The target is a GntR C-terminal domain-containing protein from Haematobacter genomosp. 1, and the sequence used here may represent a single domain of it: MRQLEGQGLVSIQRFRGASICHLTRAEIVDLLEVLEQLVILAARLATQSATSKTPLLQIAVQLGDLRPSVSAKSRIGPSGHALRNVFYVRLLEASGNSELIRAVPFIRAELLRAQVAPHLAIEHPFAHAADYLAIAQAIVDARADAAAEAVSAHFQATRIFLSAMPDHIFAPT

The starting design is a minibinder of 75 residues: SEKEALIKFVIAYLKRMGFDVSSKENQARLFEEIIEEIEKEGKENEILKMLANLYGLPPETVFEFLKEYLEELRQ

This is the structural model for those sequences.
Amino acid sequence: MRQLEGQGLVSIQRFRGASICHLTRAEIVDLLEVLEQLVILAARLATQSATSKTPLLQIAVQLGDLRPSVSAKSRIGPSGHALRNVFYVRLLEASGNSELIRAVPFIRAELLRAQVAPHLAIEHPFAHAADYLAIAQAIVDARADAAAEAVSAHFQATRIFLSAMPDHIFAPT
Amino acid sequence: SEKEALIKFVIAYLKRMGFDVSSKENQARLFEEIIEEIEKEGKENEILKMLANLYGLPPETVFEFLKEYLEELRQ
Repeated sequence: MRQLEGQGLVSIQRFRGASICHLTRAEIVDLLEVLEQLVILAARLATQSATSKTPLLQIAVQLGDLRPSVSAKSRIGPSGHALRNVFYVRLLEASGNSELIRAVPFIRAELLRAQVAPHLAIEHPFAHAADYLAIAQAIVDARADAAAEAVSAHFQATRIFLSAMPDHIFAPT
Repeated sequence: SEKEALIKFVIAYLKRMGFDVSSKENQARLFEEIIEEIEKEGKENEILKMLANLYGLPPETVFEFLKEYLEELRQ
């Protein structure tokens, strides 16, 4: 596992001033555009790669087992972010393209997560579990266009959710 | 309004969790369940705390907004 999760959180705190450490809405839009295309490329390459897709499907199934509940009681705890990060690591590994791993802006993606997550009830529930299964299944089925579409749908759902959050969470423009 | 913004967020949050929010009937069931959990847990309820913090509102005001919306759904 990459250590970007912990190191990303620590490194966010380098400067004083919320605006330096927090993304504006415009910066988030730009970040998601880049991330989406890199993940689409990873998904397309993964459909063509000889690399085993079993680890990717296994993590997608684990994410799919997270049950939604309006009750405060949750047995999943804060592990949902860790599982999501493992999903993306497994996806990039399945792509077989080592330069793609280097290109993904993990630190900035963690900045977005760290900016948003403290405002939500515990680490769950933050994802359509079906999104990860749709991506992984399309890859296992070697359907490159379907995999790209599943990634795009996931990113669009993320944009919709972030647009519903209050403005004060985001840095001013 | 603050109520409208808060309710829109709750619906988006429930949808993000994977609940079906596509009809008034489905939303009413979900809001009933949230309200029941708040009645049981009081100020310690995690959804109530999240909303109060996000919007800078007293928990009792948040709870009133949720109950008002449930009444609107039942119309």

The site on the target combines loops and helices. It includes the loop from P68 to A72, the stretch from H119 to D131, a helical face running from A153 to A164, and the adjoining residues M165 to I169. The binder meets this surface with its first three helices and the loop that follows helix 1. At each step, a mutation is made in the best binder so far, called the reference, and the variant is compared with it. All structures and effects are computed rather than measured, and come from comparing how a predictive model rates each interface.

The first step makes E37D in binder helix 2, where the glutamate rests against target S71. Predicted affinity is essentially unchanged, and the starting design remains the reference. The shorter aspartate still reaches S71 and adds a hydrogen bond to its backbone, with no evident benefit.

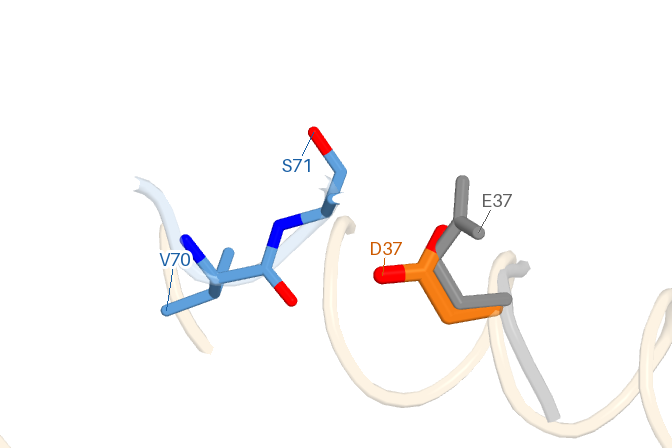
Binder mutation E37D beside target V70 and S71, with the old side chain in gray, the new one in orange and target residues in blue. These views use one predicted model apiece and draw its polar contacts as dashes; the text follows the consensus of the predictions, so the two can differ.

In helix 1, Y13M replaces a tyrosine that lies against target L120 and F161. The variant is predicted to bind far more weakly and is discarded. It cannot be placed reliably on the target, so its contacts are unknown. Methionine is hydrophobic, which suggests that this position needs something more, perhaps the broad, rigid ring of tyrosine.

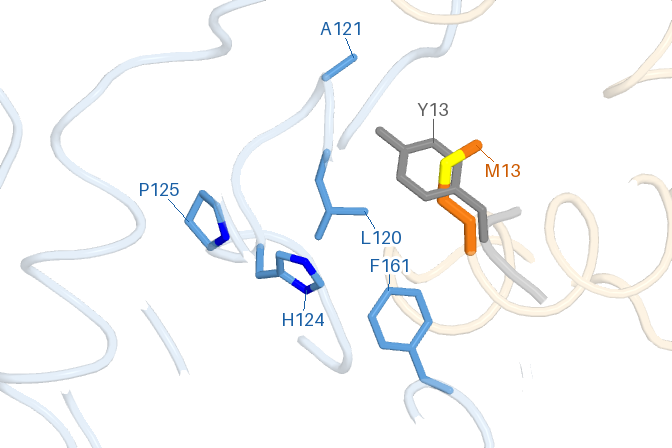
Binder mutation Y13M, with target L120, A121, H124, P125 and F161.

M50A shortens a helix 3 side chain that contacts target L120 and A121. Predicted affinity decreases sharply, and the methionine stays. Again, no dependable arrangement of the complex emerges. The methyl group of alanine is probably too small to cover the nonpolar patch that methionine reaches.

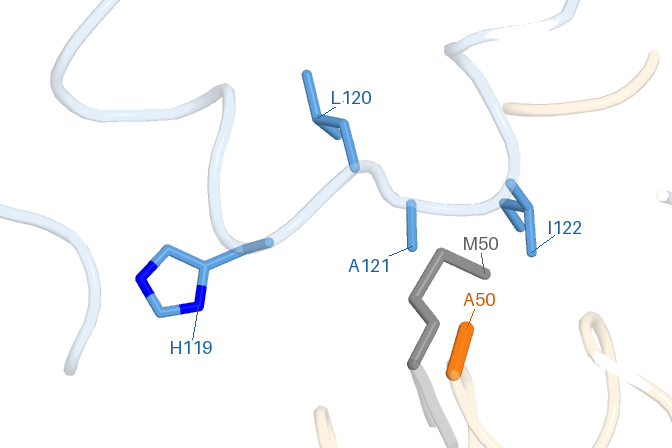
Binder mutation M50A near target H119, L120, A121 and I122.

Y13E returns to the tyrosine facing target L120 and F161. This variant greatly underperforms the reference in silico and is dropped. Its position on the target is uncertain. A carboxylate would be costly to bury among hydrophobic residues, but since uncharged methionine also fares badly, the loss of the tyrosine itself is the likelier common cause.

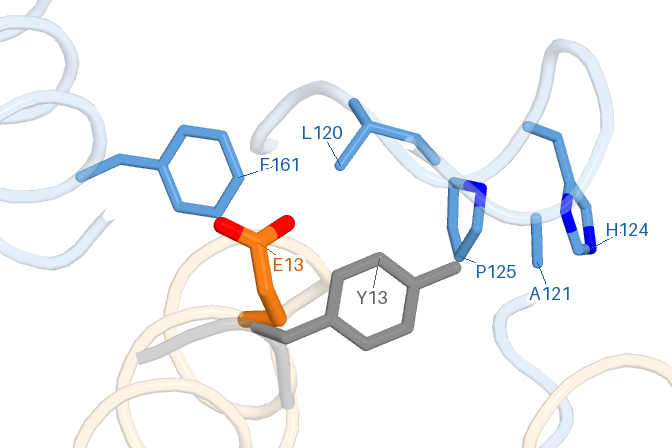
The Y13E variant laid onto the earlier design's pose, with target L120, A121, H124, P125 and F161.

R16M alters a helix 1 arginine that touches target F161 and shares a backbone hydrogen bond with target H128. Predicted affinity increases, and the variant becomes the reference. Methionine lies against target F126, A127, H128 and F161, while its backbone bonds to those of A127 and H128. A flexible, uncharged chain plausibly suits these largely aromatic surroundings better than a charged group that prefers water.

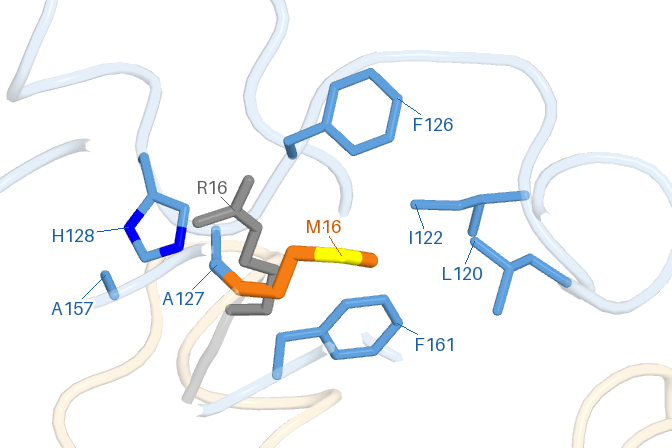
Binder mutation R16M among target residues including F126, A127, H128 and F161.

In the loop after helix 1, G18F replaces a glycine whose backbone is hydrogen bonded to that of target A127. The variant is predicted to bind more weakly, so glycine is retained. Phenylalanine touches target A127, H128 and A129, but the backbone bond is gone. The loop may depend on a conformation that glycine adopts easily, and the added surface apparently does not compensate.

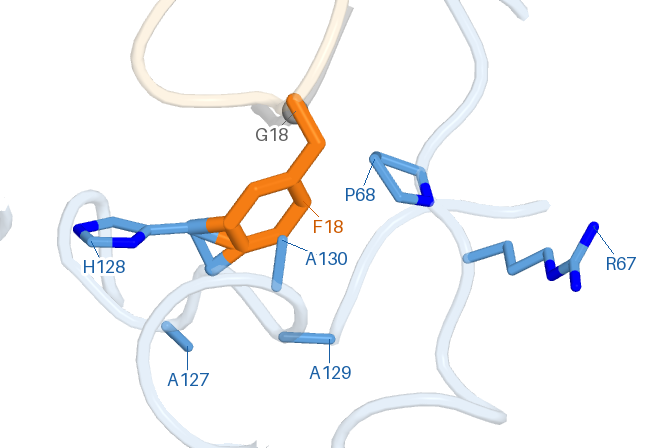
Binder mutation G18F, with target R67, P68 and A127 to A130.

G56R changes another loop glycine, which has no persistent contact with the target. The variant performs about as well as the reference in silico and is not adopted. Arginine leans against target H168 and forms a hydrogen bond with it, and binder Y13 gains a hydrogen bond to the backbone of target I122. These additions bring no clear advantage, possibly because the new bonds merely replace bonds to water.

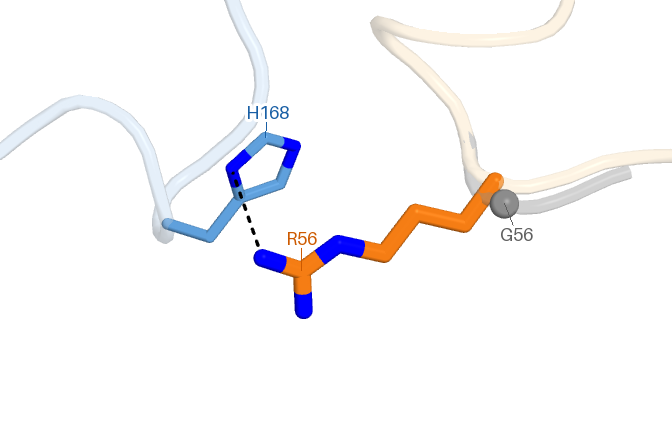
Binder mutation G56R beside target H168.

Y55F removes the hydroxyl from a helix 3 tyrosine that sits against target P166. The variant outperforms the reference in silico, and Y55F is carried forward with R16M. Phenylalanine keeps the proline contact, and the bond from binder Y13 to the target I122 backbone appears again. That bond also accompanied the neutral G56R, so the contacts do not readily explain the gain. A less polar ring may simply be easier to bury beside proline.

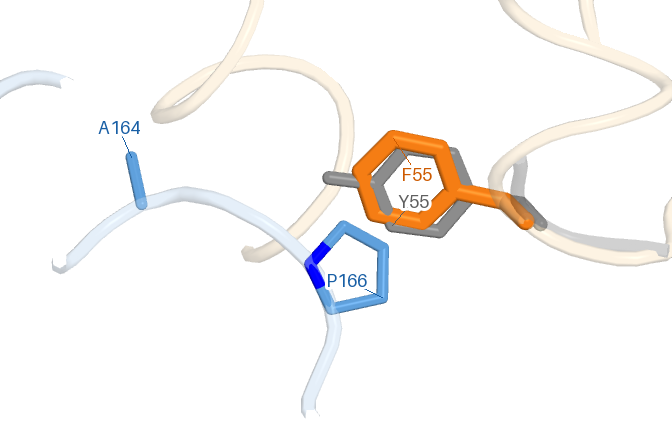
Binder mutation Y55F, with target A164 and P166.

E37D is now made in the R16M+Y55F reference, where the glutamate still touches target S71. Predicted affinity stays about level, and the reference stands. Aspartate preserves the S71 contact, this time without a hydrogen bond, and binder A12 comes against target F161. The length of this acidic side chain seems to matter little in either background.

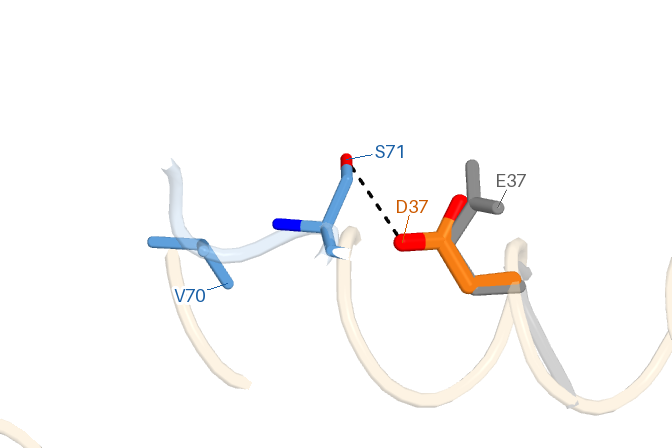
Binder mutation E37D next to target V70 and S71.

L54T replaces a helix 3 leucine that nestles among target H119, P166 and I169, with its backbone hydrogen bonded to target H168. Predicted affinity decreases greatly, and leucine is kept. Threonine retains the P166 contact and the backbone bond, and forms a hydrogen bond with H119, but no longer reaches I169. Elsewhere, binder M50 gains contact with H119 while binder M17 loses target I122. A small polar residue probably cannot fill the space that leucine occupies, and its β-branch may also disfavor the helix.

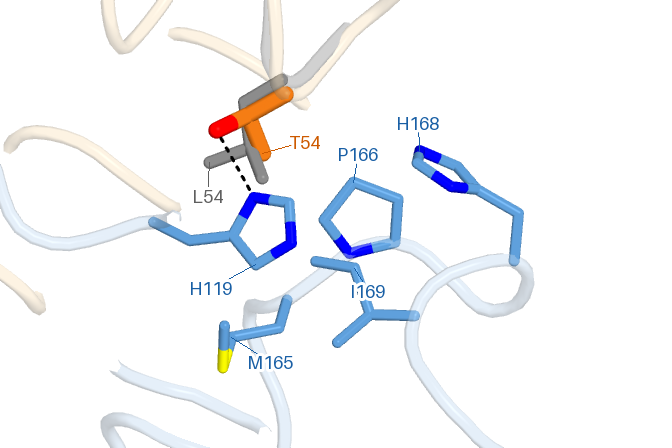
Binder mutation L54T, with target H119, M165, P166, H168 and I169.

K15R exchanges a helix 1 lysine that only grazes target H128. The variant is predicted to bind more tightly, making K15R+R16M+Y55F the reference. Arginine forms a salt bridge with target D131 and lies along target A157. Since the charge is unchanged, the benefit likely comes from its longer reach and a guanidinium group well shaped to pair with a carboxylate. Binder A12 also meets target F161, although it did so with E37D to no clear effect.

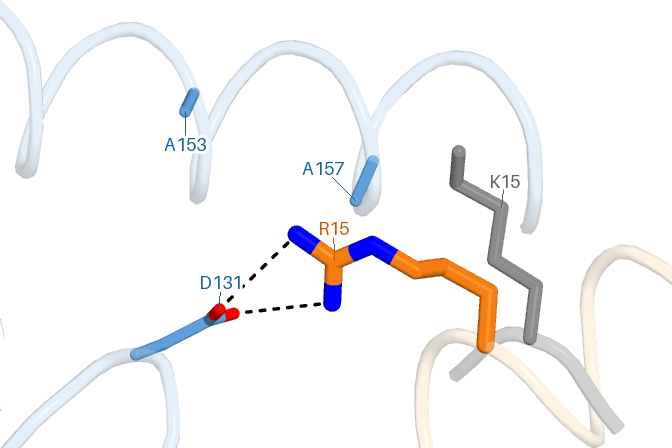
Binder mutation K15R near target D131, A153 and A157.

G56R is tested in this new reference, where the glycine again makes no lasting target contact. There is no appreciable change in predicted affinity, and glycine remains. Arginine touches target H168, now without a hydrogen bond, which suggests that this peripheral contact contributes little.

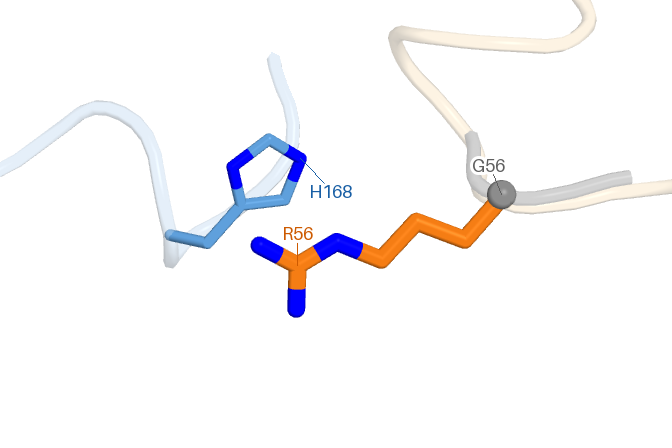
Binder mutation G56R, shown with target H168.

K8Y replaces a helix 1 lysine that makes only glancing contact with target A164. The variant underperforms in silico by a wide margin and is set aside. Tyrosine settles against A164, but the binder shifts, losing both the bond from its Y13 to target I122 and the contact between its L54 and target H119. The bulky ring appears to be accommodated at the expense of interactions elsewhere.

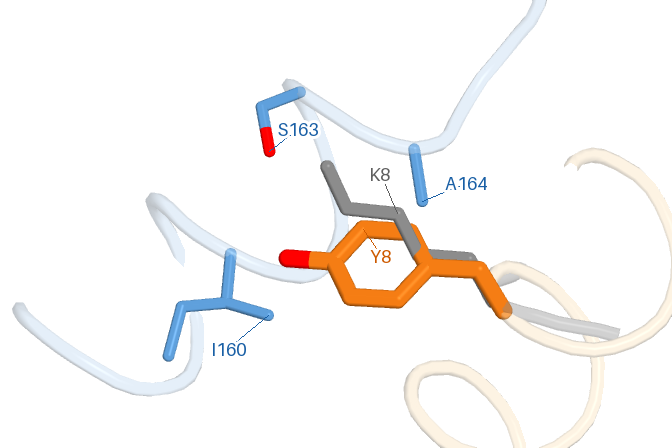
Binder mutation K8Y beside target I160, S163 and A164.

M16F changes the helix 1 methionine, which in the current reference lies among target F126, A157, T158 and F161. Binding is predicted to be much weaker, and the mutation is rejected. Phenylalanine keeps T158 and F161 and makes a backbone hydrogen bond to target H128, but loses F126 and A157. Hydrophobicity alone seems insufficient here, as a rigid ring may not follow the contours that methionine can.

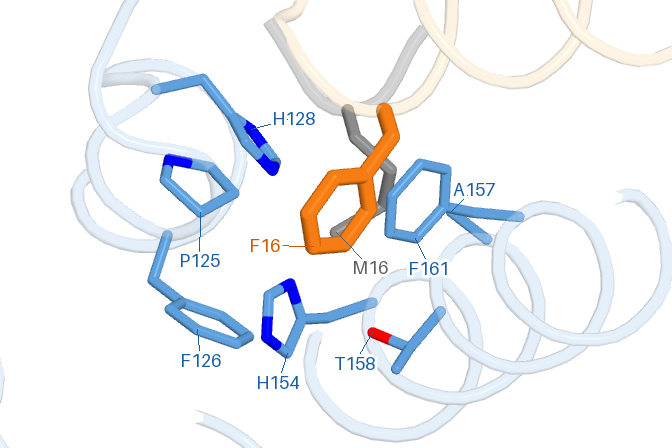
Binder mutation M16F among target residues including F126, H128, A157, T158 and F161.

In helix 2, E25S replaces a glutamate with no consistent target contact. The variant and the reference are about equal in silico, so the reference is unchanged. Serine does not engage the target either, as expected for a position away from the interface.

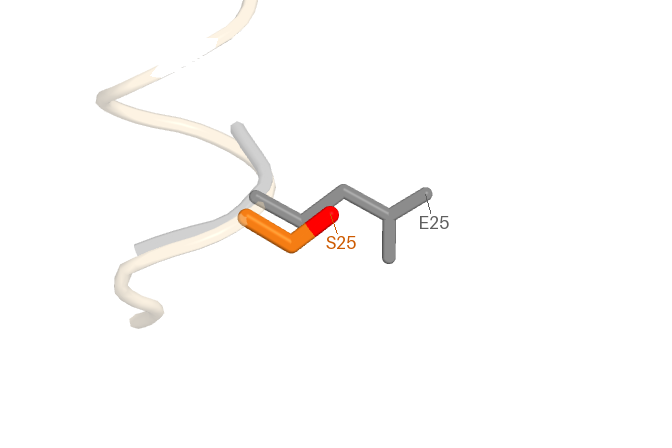
Binder mutation E25S, with no target residue close enough to be drawn.

M16H puts histidine in place of the methionine contacting target F126, A157, T158 and F161. Predicted affinity decreases, and methionine stays. Histidine touches target H128 and F161 and bonds to H128 through its backbone, but gives up F126, A157 and T158. As with phenylalanine, a ring seems to fit this recess less well, and the hydrogen bonds do not appear to make up the difference.

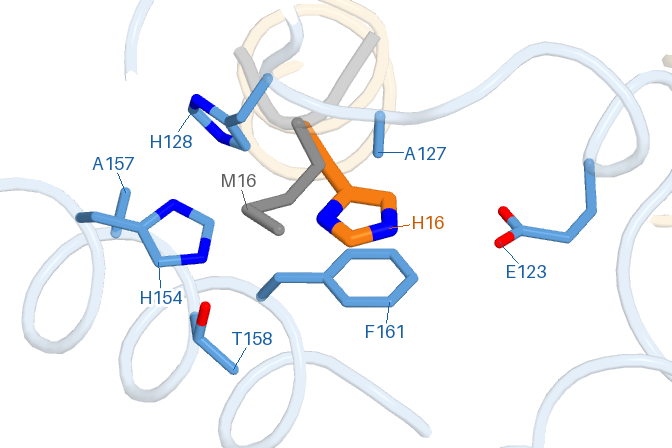
Binder mutation M16H, with target residues including H128, A157, T158 and F161.

I34W enlarges a helix 2 isoleucine that rests on target V70. The variant is predicted to bind more weakly and is not kept. Tryptophan finds no stable contact with the target, binder I47 also loses V70, and binder Y13 loses its bond to target I122. The indole is probably too large for the close fit around this valine.

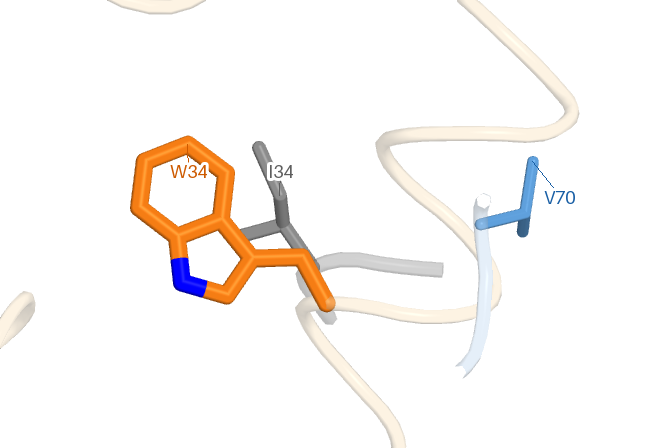
Binder mutation I34W beside target V70.

M16Y substitutes tyrosine for the methionine set among target F126, A157, T158 and F161. It underperforms the reference in silico and is discarded. Tyrosine contacts target A127, H128 and F161, while binder A12 parts from F161 and binder R15 from A157. Every ring tried at this position loses F126 and A157, which supports the inference that shape and flexibility matter here.

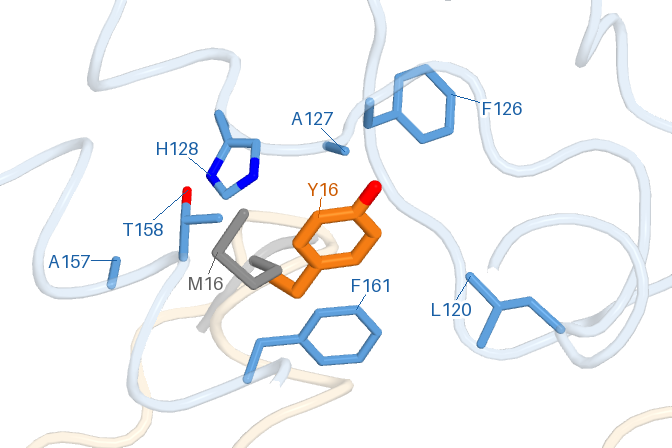
Binder mutation M16Y among target residues including F126, A127, H128, A157 and F161.

The best design overall is K15R+R16M+Y55F, which has a confidently modelled interface and is predicted to bind far more tightly than the starting design. Its sequence is: SEKEALIKFVIAYLRMMGFDVSSKENQARLFEEIIEEIEKEGKENEILKMLANLFGLPPETVFEFLKEYLEELRQ

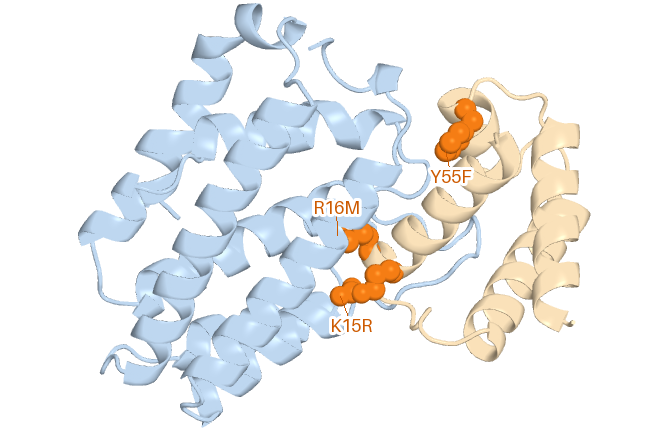
The whole final complex, with the target in pale blue, the binder in pale orange and the side chains that differ from the start as orange spheres.

The predictions favor a binder that covers the target's nonpolar surface with closely fitted side chains. On binder helix 1, they favor tyrosine at position 13 against target L120 and F161, a flexible, uncharged methionine at 16 among target F126, A157, T158 and F161, and arginine at 15 to pair with target D131. On helix 3, they favor a long hydrophobic residue at 50 over target L120 and A121, leucine at 54 among target H119, P166 and I169, and phenylalanine over tyrosine at 55. Binder F9 adjoins target F161, A164 and M165, and binder F19, I34 and I47 gather around target V70, although of these positions only 34 is tested.

The predictions disfavor replacing binder Y13 with methionine or glutamate, shrinking M50 or L54, placing a ring at position 16, and adding aromatic bulk at 8, 18 or 34. The mutations tried at 25, 37 and 56 make little difference, even where they add a hydrogen bond. In these models, the target is best served by hydrophobic side chains of matching size and shape, supported by a salt bridge at the edge of the site.